Student: A tyrosine juts from a helix at the heart of this site. The target is a UspA domain-containing protein from Actinomycetota: MMNRIFVAVDDSSPALAAATFAIRLVLEQPAELHFVTINEPGRDSDIILRYVSSLAADAGVAASVEKCDGDHPFDALLVAAQLWKADLIIMGRSDMRRPGQPYVGSQTEHLLEFTHLPVLVVPDPEKSPQ

The starting binder is a nanobody: QVQLVESGGGLAKPGGSLRLSCVATGTEIWRATLGWYRQAPGKDRELVAEITPFRKTNYADSVKGRFTISRDDAKNAVYLQMSDLKSEDTAVYYCNIRKPTLLGLLLLELDYWGQGTRVTVSS

Predicted complex (target, then binder):
């Protein structure tokens, strides 16, 4: 049973799509929702977490948040998911790609090789502006 | 009611500078993507610059290196610093806010526009 959903987020379109997908899952089947971002130079981790939390709040969904540090971001995410006792990891597909070529990012590939948890990878929807 | 008020337009000489400002009331901008668009006579409105809530910027090729978009979420404002102005920069400049919200399961972008401020670059 998926009771504890761990979502890795950053400021990329696929990661934001992953957060939205996770919020929708909780609306249909209540679960604990946890947003995690990795501290990196040049990114504001606090605004990323505030953004996804406020989006969840729009839907009436409570979420906890966490900032991860570490020399190896993949390992930090896996450790954080294990310590939080996640049942499911949700993350976005990598945004590092050449135009017109599919690519599953190296971070996603690494995580898939070394976790025993179910992983749901959300693609960038490439939604048209409305 | 949400209102966007642009200011800072006017007449400039080639090579000159102008700073456009846009102040929003009736909504908070911190979660929104903010943009500047322009429309020259007889042309379609085009994106000039945009800045995301995460401070990522995107510029039209024609203005890269000359224009800088910035935001001040505490003042509910977005700015366009225009430098090395050229005659082809002559246009009405519009402030834009795109604000995401979830309504139930539906992700919406609320789209707001200012009334525009005229920039004229002539020798």

How do they meet?

Tutor: Everything said here about structure and binding is computed, not measured. Numbering each chain sequentially, that tyrosine is the target's Y51. The binder surrounds it with W30 and R31 from CDR1, P53 and F54 from CDR2, and P100 from CDR3. Changes always refer to the binder, and the residues they touch belong to the target.

Student: Binder R31 lies against Y51, hydrogen-bonds to S54 and forms a salt bridge with D58. F54 nestles among D11, L16, I47, I48 and Y51, while L105 touches R24 and L27. Does R31K+F54I+L105I show enhanced affinity over the start?

Tutor: No, predicted affinity is greatly diminished, and the variant has no reliable placement on the target. Losing the flat F54 ring may matter, but the changes cannot be separated.

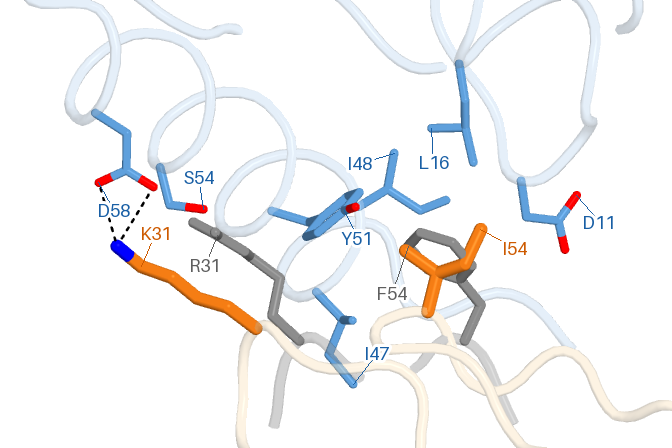
F54I and R31K, with old side chains gray, new ones orange, and target residues including L16, Y51 and D58 blue. Here and below, any dashes link polar atoms that lie close in one sampled model; only those that persist from model to model count as bonds in the text.

Student: Binder L102 rests on I23, L55 and A59, and L107 only grazes R24. Assess whether F54A+L102A+L107Y, which also replaces the ring beside Y51, damages binding.

Tutor: It does; modelled binding suffers badly, and no dependable complex emerges. The alanines probably leave both hydrophobic patches underfilled.

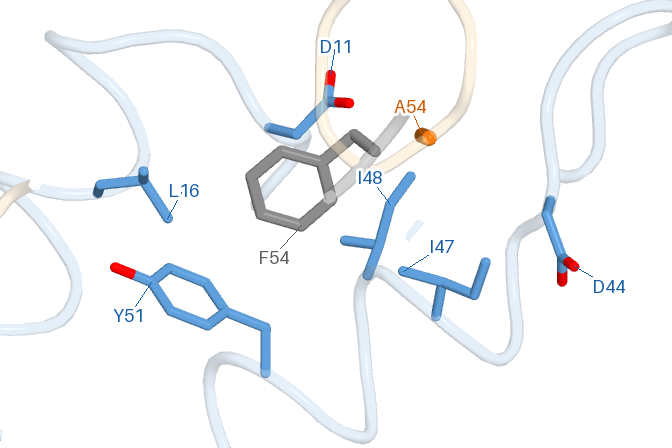
F54A beside target residues D11, L16, I47, I48 and Y51.

Student: Binder T101 hydrogen-bonds to D58. Would R31Y+F54W+T101H, which changes it along with the same neighbours of Y51, be a stronger or a weaker candidate?

Tutor: Much weaker, the prediction suggests, with no trustworthy contacts to inspect. Bulky rings might crowd the helix, though no single change can be blamed.

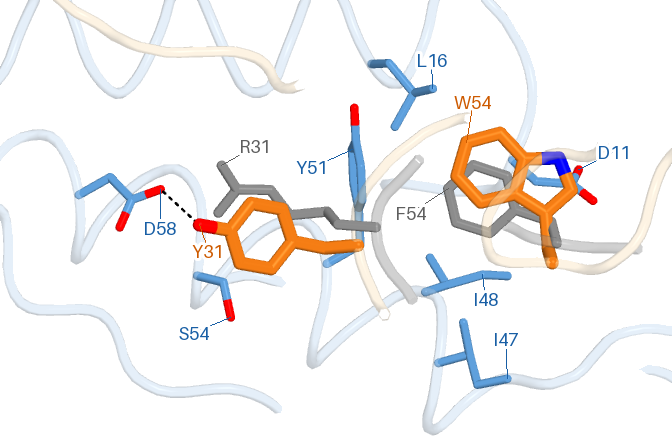
F54W and R31Y with target residues including I48, Y51, S54 and D58.

Student: Binder L105 leans on R24 and L27, and its backbone hydrogen-bonds to R24. Would L105P be considered an affinity-maturing change?

Tutor: Yes, it matures predicted affinity and becomes the current lead. Proline gives up the packing but keeps the backbone bond. The contacts don't explain the gain; perhaps proline's restricted backbone holds CDR3 in a useful shape.

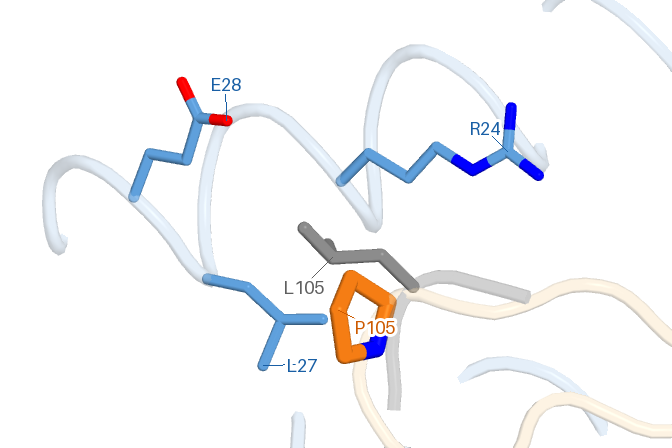
L105P near target residues R24, L27 and E28.

Student: Is the current lead improved by L102I, where leucine meets the target's I23, L55 and A59?

Tutor: It appears not; computed binding worsens. Isoleucine touches the same residues, while binder P100 gains L55 and L107 gains T20, so the contacts offer no clear cause. Branching next to the backbone may fit less comfortably here.

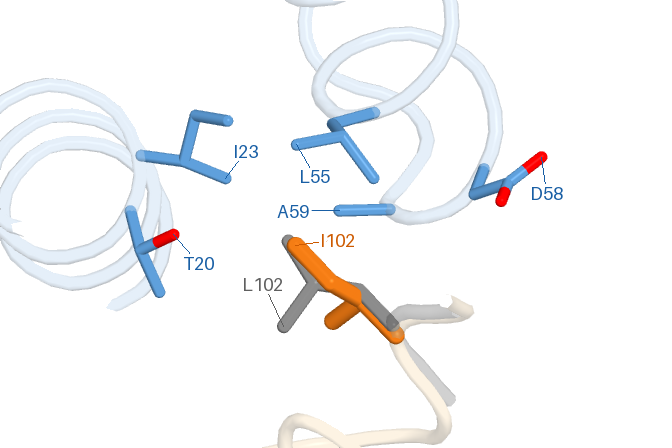
L102I with target residues including I23, L55 and A59.

Student: Binder I29 has no lasting contact, R31 now touches L55 besides Y51, S54 and D58, and L102 occupies that same patch. Does I29V+R31I+L102F show enhanced affinity over the current lead?

Tutor: Yes, predicted affinity is enhanced, and all these changes carry forward. I31 keeps only Y51, so the arginine's polar bonds are dispensable in this combination. F102 covers I23, L55, D58 and A59, and its backbone hydrogen-bonds to D58. Binder P100 gains L55 and L107 gains T20, while P105 loses its bond to R24. The larger ring plausibly fills the patch better, though its contribution isn't isolated.

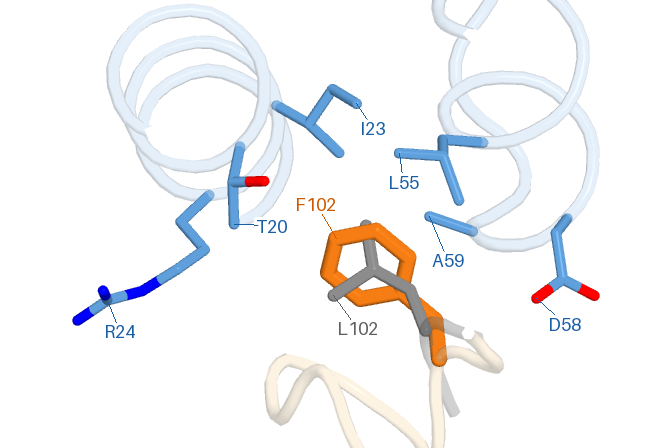
L102F among target residues including I23, L55, D58 and A59.

Student: Now binder I31 touches Y51, G104 brushes L27, and L107 rests on T20. Assess whether I31F+G104T+L107S damages binding.

Tutor: It does; predicted binding suffers severely, and the binder's position becomes uncertain. Serine may be too short for T20, threonine may restrict a turn that glycine allows, or the ring may fit poorly at 31.

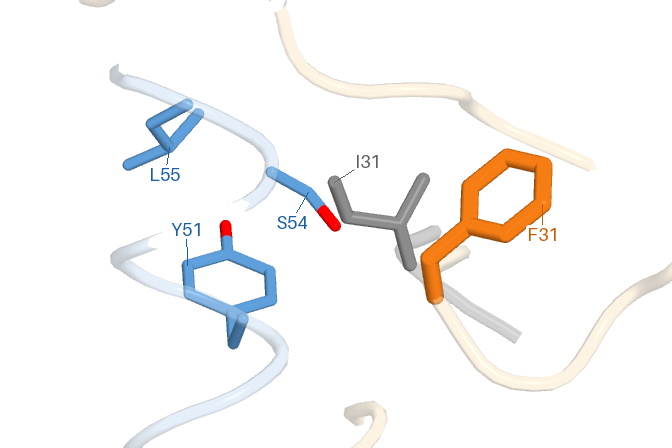
I31F beside target residues Y51, S54 and L55.

Student: Binder P100 sits against Y51 and L55. Would P100I be a stronger or a weaker candidate?

Tutor: Neither; it seems equivalent in the prediction, so the current lead stays. I100 keeps L55 but not Y51, and T101 hydrogen-bonds to D58. F102 gains T20 and R24 while losing L55 and its backbone bond to D58. These gains and losses may cancel.

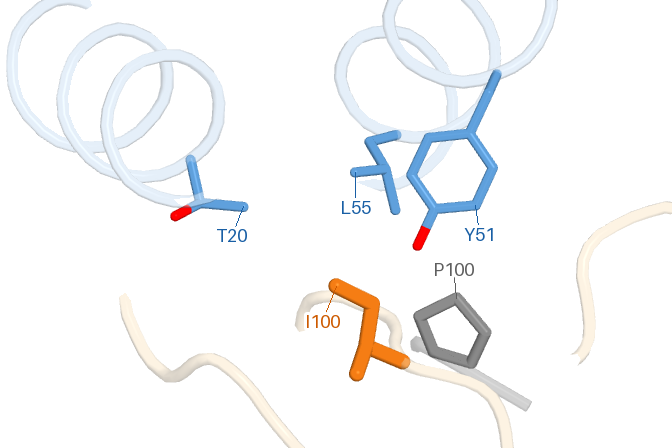
P100I with target residues T20, Y51 and L55.

Student: Binder F54 remains by L16 and Y51, F102 by I23 and A59, and L107 on T20. Would F54K+F102W+L107P count as affinity-maturing?

Tutor: No, it sharply erodes expected affinity, leaving no credible binding geometry. Lysine could pair with the target's D11, but burying its charge among mostly nonpolar neighbours is probably costly. Tryptophan's bulk or proline's rigidity could also contribute.

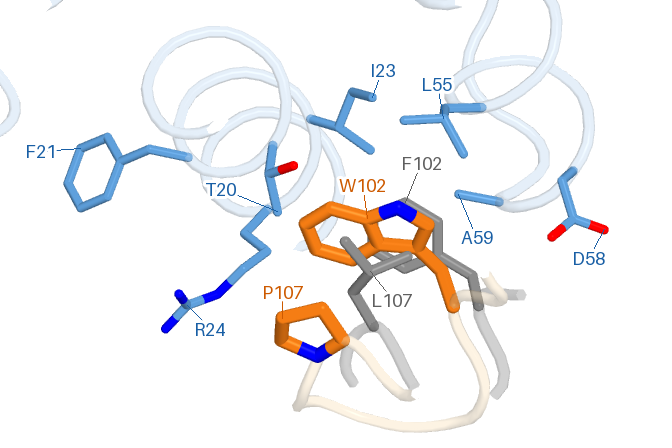
F102W and L107P laid onto the earlier design's pose, near target residues including T20, I23 and L55.

Student: Binder W30 lies along R50, Y51 and S54, F54 also flanks Y51, and T101 only just reaches D58. Is the binder improved by W30D+F54H+T101Y?

Tutor: It appears not; modelled binding worsens greatly, with no convincing complex. Making both aromatic neighbours of Y51 more polar likely undermines the packing around it, although T101Y may share the blame.

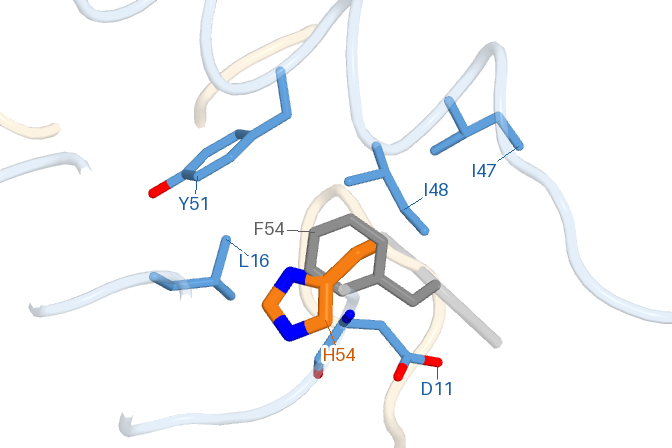
F54H among target residues D11, L16, I47, I48 and Y51.

Student: Does L107V, at the leucine resting on the target's T20, show enhanced affinity over the current lead?

Tutor: No, computed affinity is diminished. Valine makes no persistent contact, presumably because it is too short. Binder F102 picks up T20, but apparently that doesn't compensate.

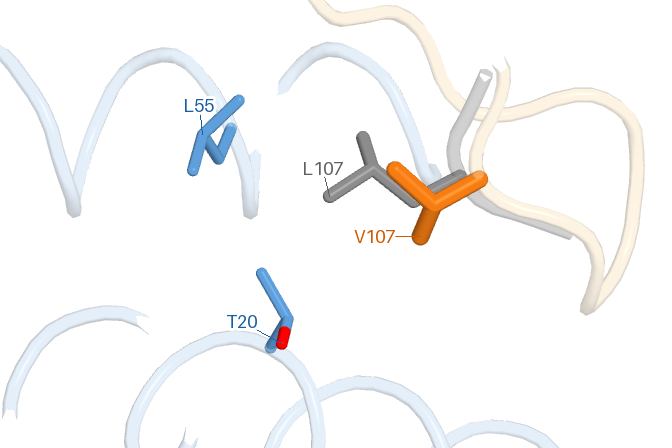
L107V near target residues T20 and L55.

Student: Binder W30 and I31 both touch Y51, and F102 covers the patch around I23 and A59. Assess whether W30Y+I31N+F102T damages binding.

Tutor: It does; predicted binding suffers. Y30 keeps R50 and S54 but loses Y51. N31 touches Y51 and hydrogen-bonds to S54 and D58, while T102 meets T20, I23 and L55, with a backbone bond to R24. Binder R55 gains I47, but K56 loses its hydrogen bond and salt bridge to D11. New polar bonds must pay for displacing water, so they may not offset the reduced aromatic surface.

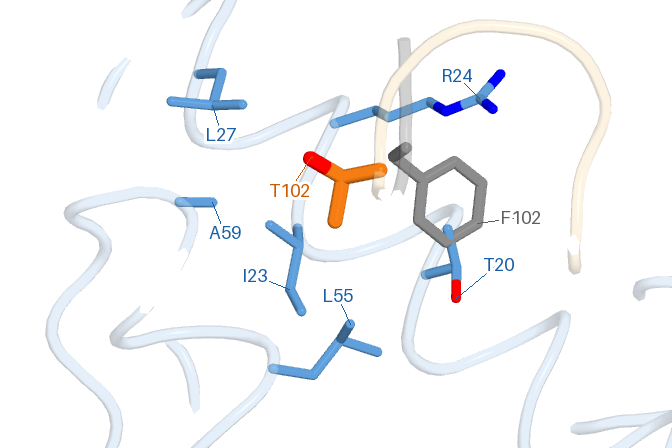
F102T, with the old binder laid onto the new pose, beside target residues including T20, I23, R24 and L55.

Student: Binder T52 and K99 have no stable contacts, while P100 touches Y51 and L55. Would T52D+K99R+P100I be a stronger or a weaker candidate?

Tutor: Stronger, by prediction, and it becomes the current lead. R99 forms a salt bridge with D58, I100 rests on L55, and D52 has no steady partner. Binder T101 and F102 rearrange their contacts as with P100I alone, and K56 loses its salt bridge to D11. Since P100I alone is neutral, arginine's pairing with D58 is a plausible cause, though an indirect effect of D52 remains possible.

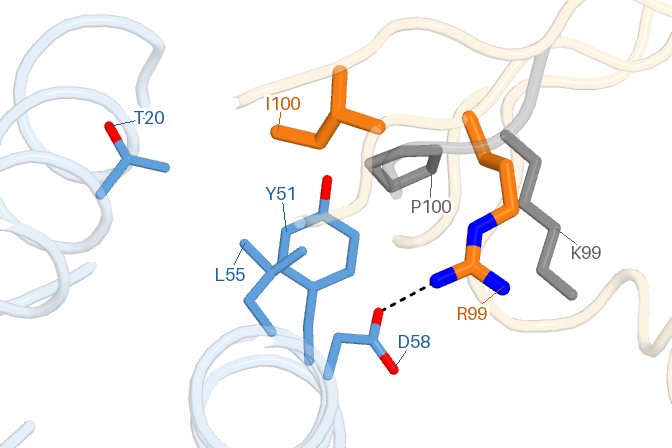
P100I and K99R with target residues T20, Y51, L55 and D58.

Student: Binder I31 still meets Y51, G104 skims L27 and A59, and L107 meets T20. Would I31Q+G104P+L107H be considered affinity-maturing?

Tutor: No, it erodes predicted affinity heavily. P104 settles against L27 and A59, H107 hydrogen-bonds to R24, and K56 touches D11. However, Q31 merely grazes Y51 and S54, position 107 leaves T20, and I100 loses L55. The lost nonpolar packing probably outweighs the additions.

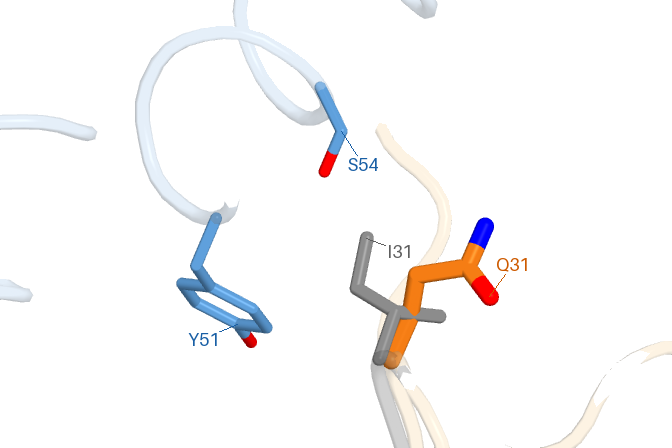
I31Q beside target residues Y51 and S54.

Student: Is the binder improved by I31W alone, replacing the isoleucine against the target's Y51?

Tutor: It appears not; modelled binding worsens. Tryptophan hardly reaches Y51, although binder F102 regains L55. The large ring seems unable to settle where the compact isoleucine does.

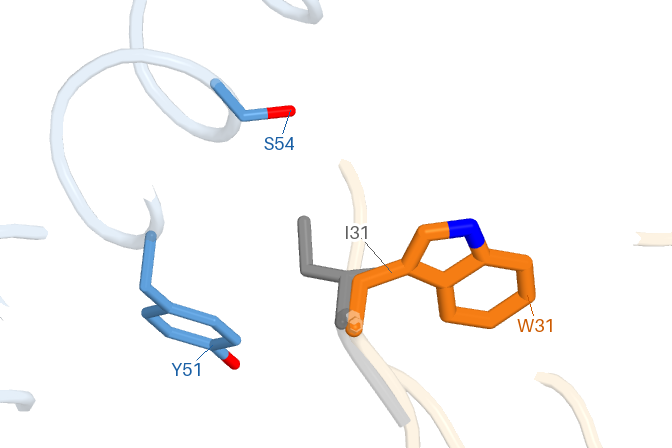
I31W beside target residues Y51 and S54.

Student: Binder F54 now contacts D11, L16, I48 and Y51, with G104 near L27 and L107 on T20. Does F54L+G104L+L107M show enhanced affinity over the current lead?

Tutor: No, expected affinity is greatly diminished. L54 loses I48 but keeps the rest, L104 reaches L27, and M107 retains T20. Binder I31 gains S54 and D58, and R55 gains I47, but W30 loses Y51, and both T101 and F102 let go of D58. Poorer filling at 54 or added bulk at 104 may shift the whole interface.

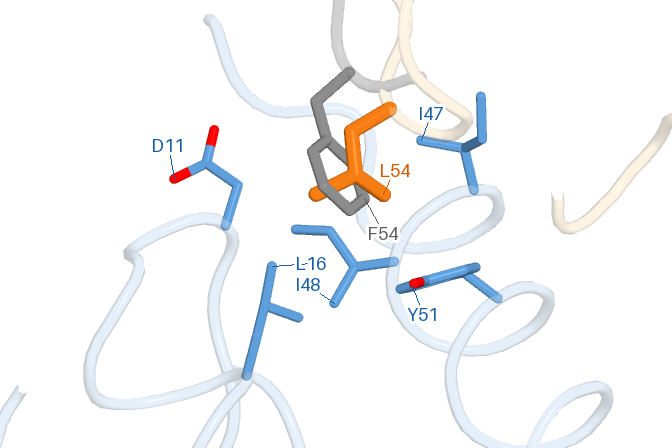
F54L among target residues D11, L16, I47, I48 and Y51.

Student: Binder F102 spans T20, I23, R24, D58 and A59. Assess whether F102H damages binding.

Tutor: It does; predicted binding suffers greatly. Histidine keeps only I23 and A59, and binder I100 loses L55. This change stands alone, so the loss traces to position 102, where a smaller, polar ring apparently suits the largely hydrophobic patch poorly.

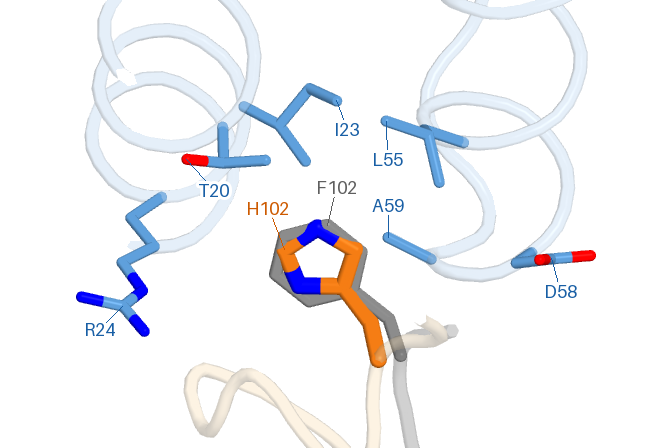
F102H with target residues T20, I23, R24, L55, D58 and A59.

Student: Which design comes out best overall?

Tutor: The one carrying I29V+R31I+T52D+K99R+P100I+L102F+L105P, which has a confidently modelled interface and is predicted to bind far better than the start: QVQLVESGGGLAKPGGSLRLSCVATGTEVWIATLGWYRQAPGKDRELVAEIDPFRKTNYADSVKGRFTISRDDAKNAVYLQMSDLKSEDTAVYYCNIRRITFLGPLLLELDYWGQGTRVTVSS

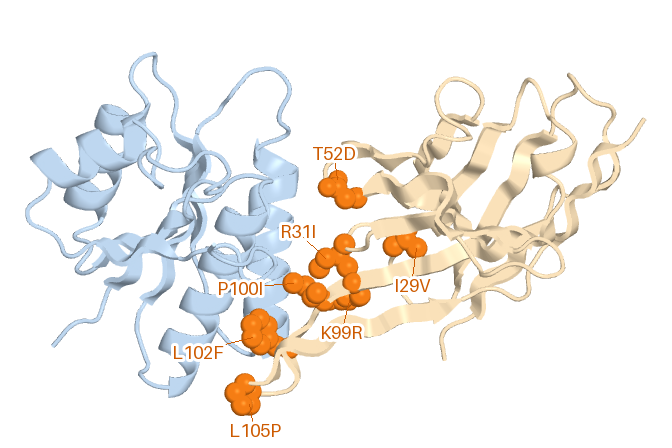
The final complex, with the target pale blue, the binder pale orange, and side chains that differ from the start as orange spheres.

Student: What does this target want from a binder?

Tutor: The predictions favor nonpolar packing around the target's Y51, supplied by binder W30, a compact I31, P53 and F54, which also reaches L16 and I48. Every variant replacing F54 fares far worse, though always alongside other changes. At binder position 102, they favor phenylalanine across the target's I23 and A59, supported by proline or isoleucine at 100 against L55, leucine at 107 reaching T20, and proline at 105.

Polar contacts complete the final model: binder R99 and T101 engage D58, K56 bonds to the backbone of D11, and the backbone of P105 bonds to R24. The predictions argue against histidine or isoleucine at 102, tryptophan at 31 and valine at 107, and, more tentatively, against trading nonpolar packing for new hydrogen bonds.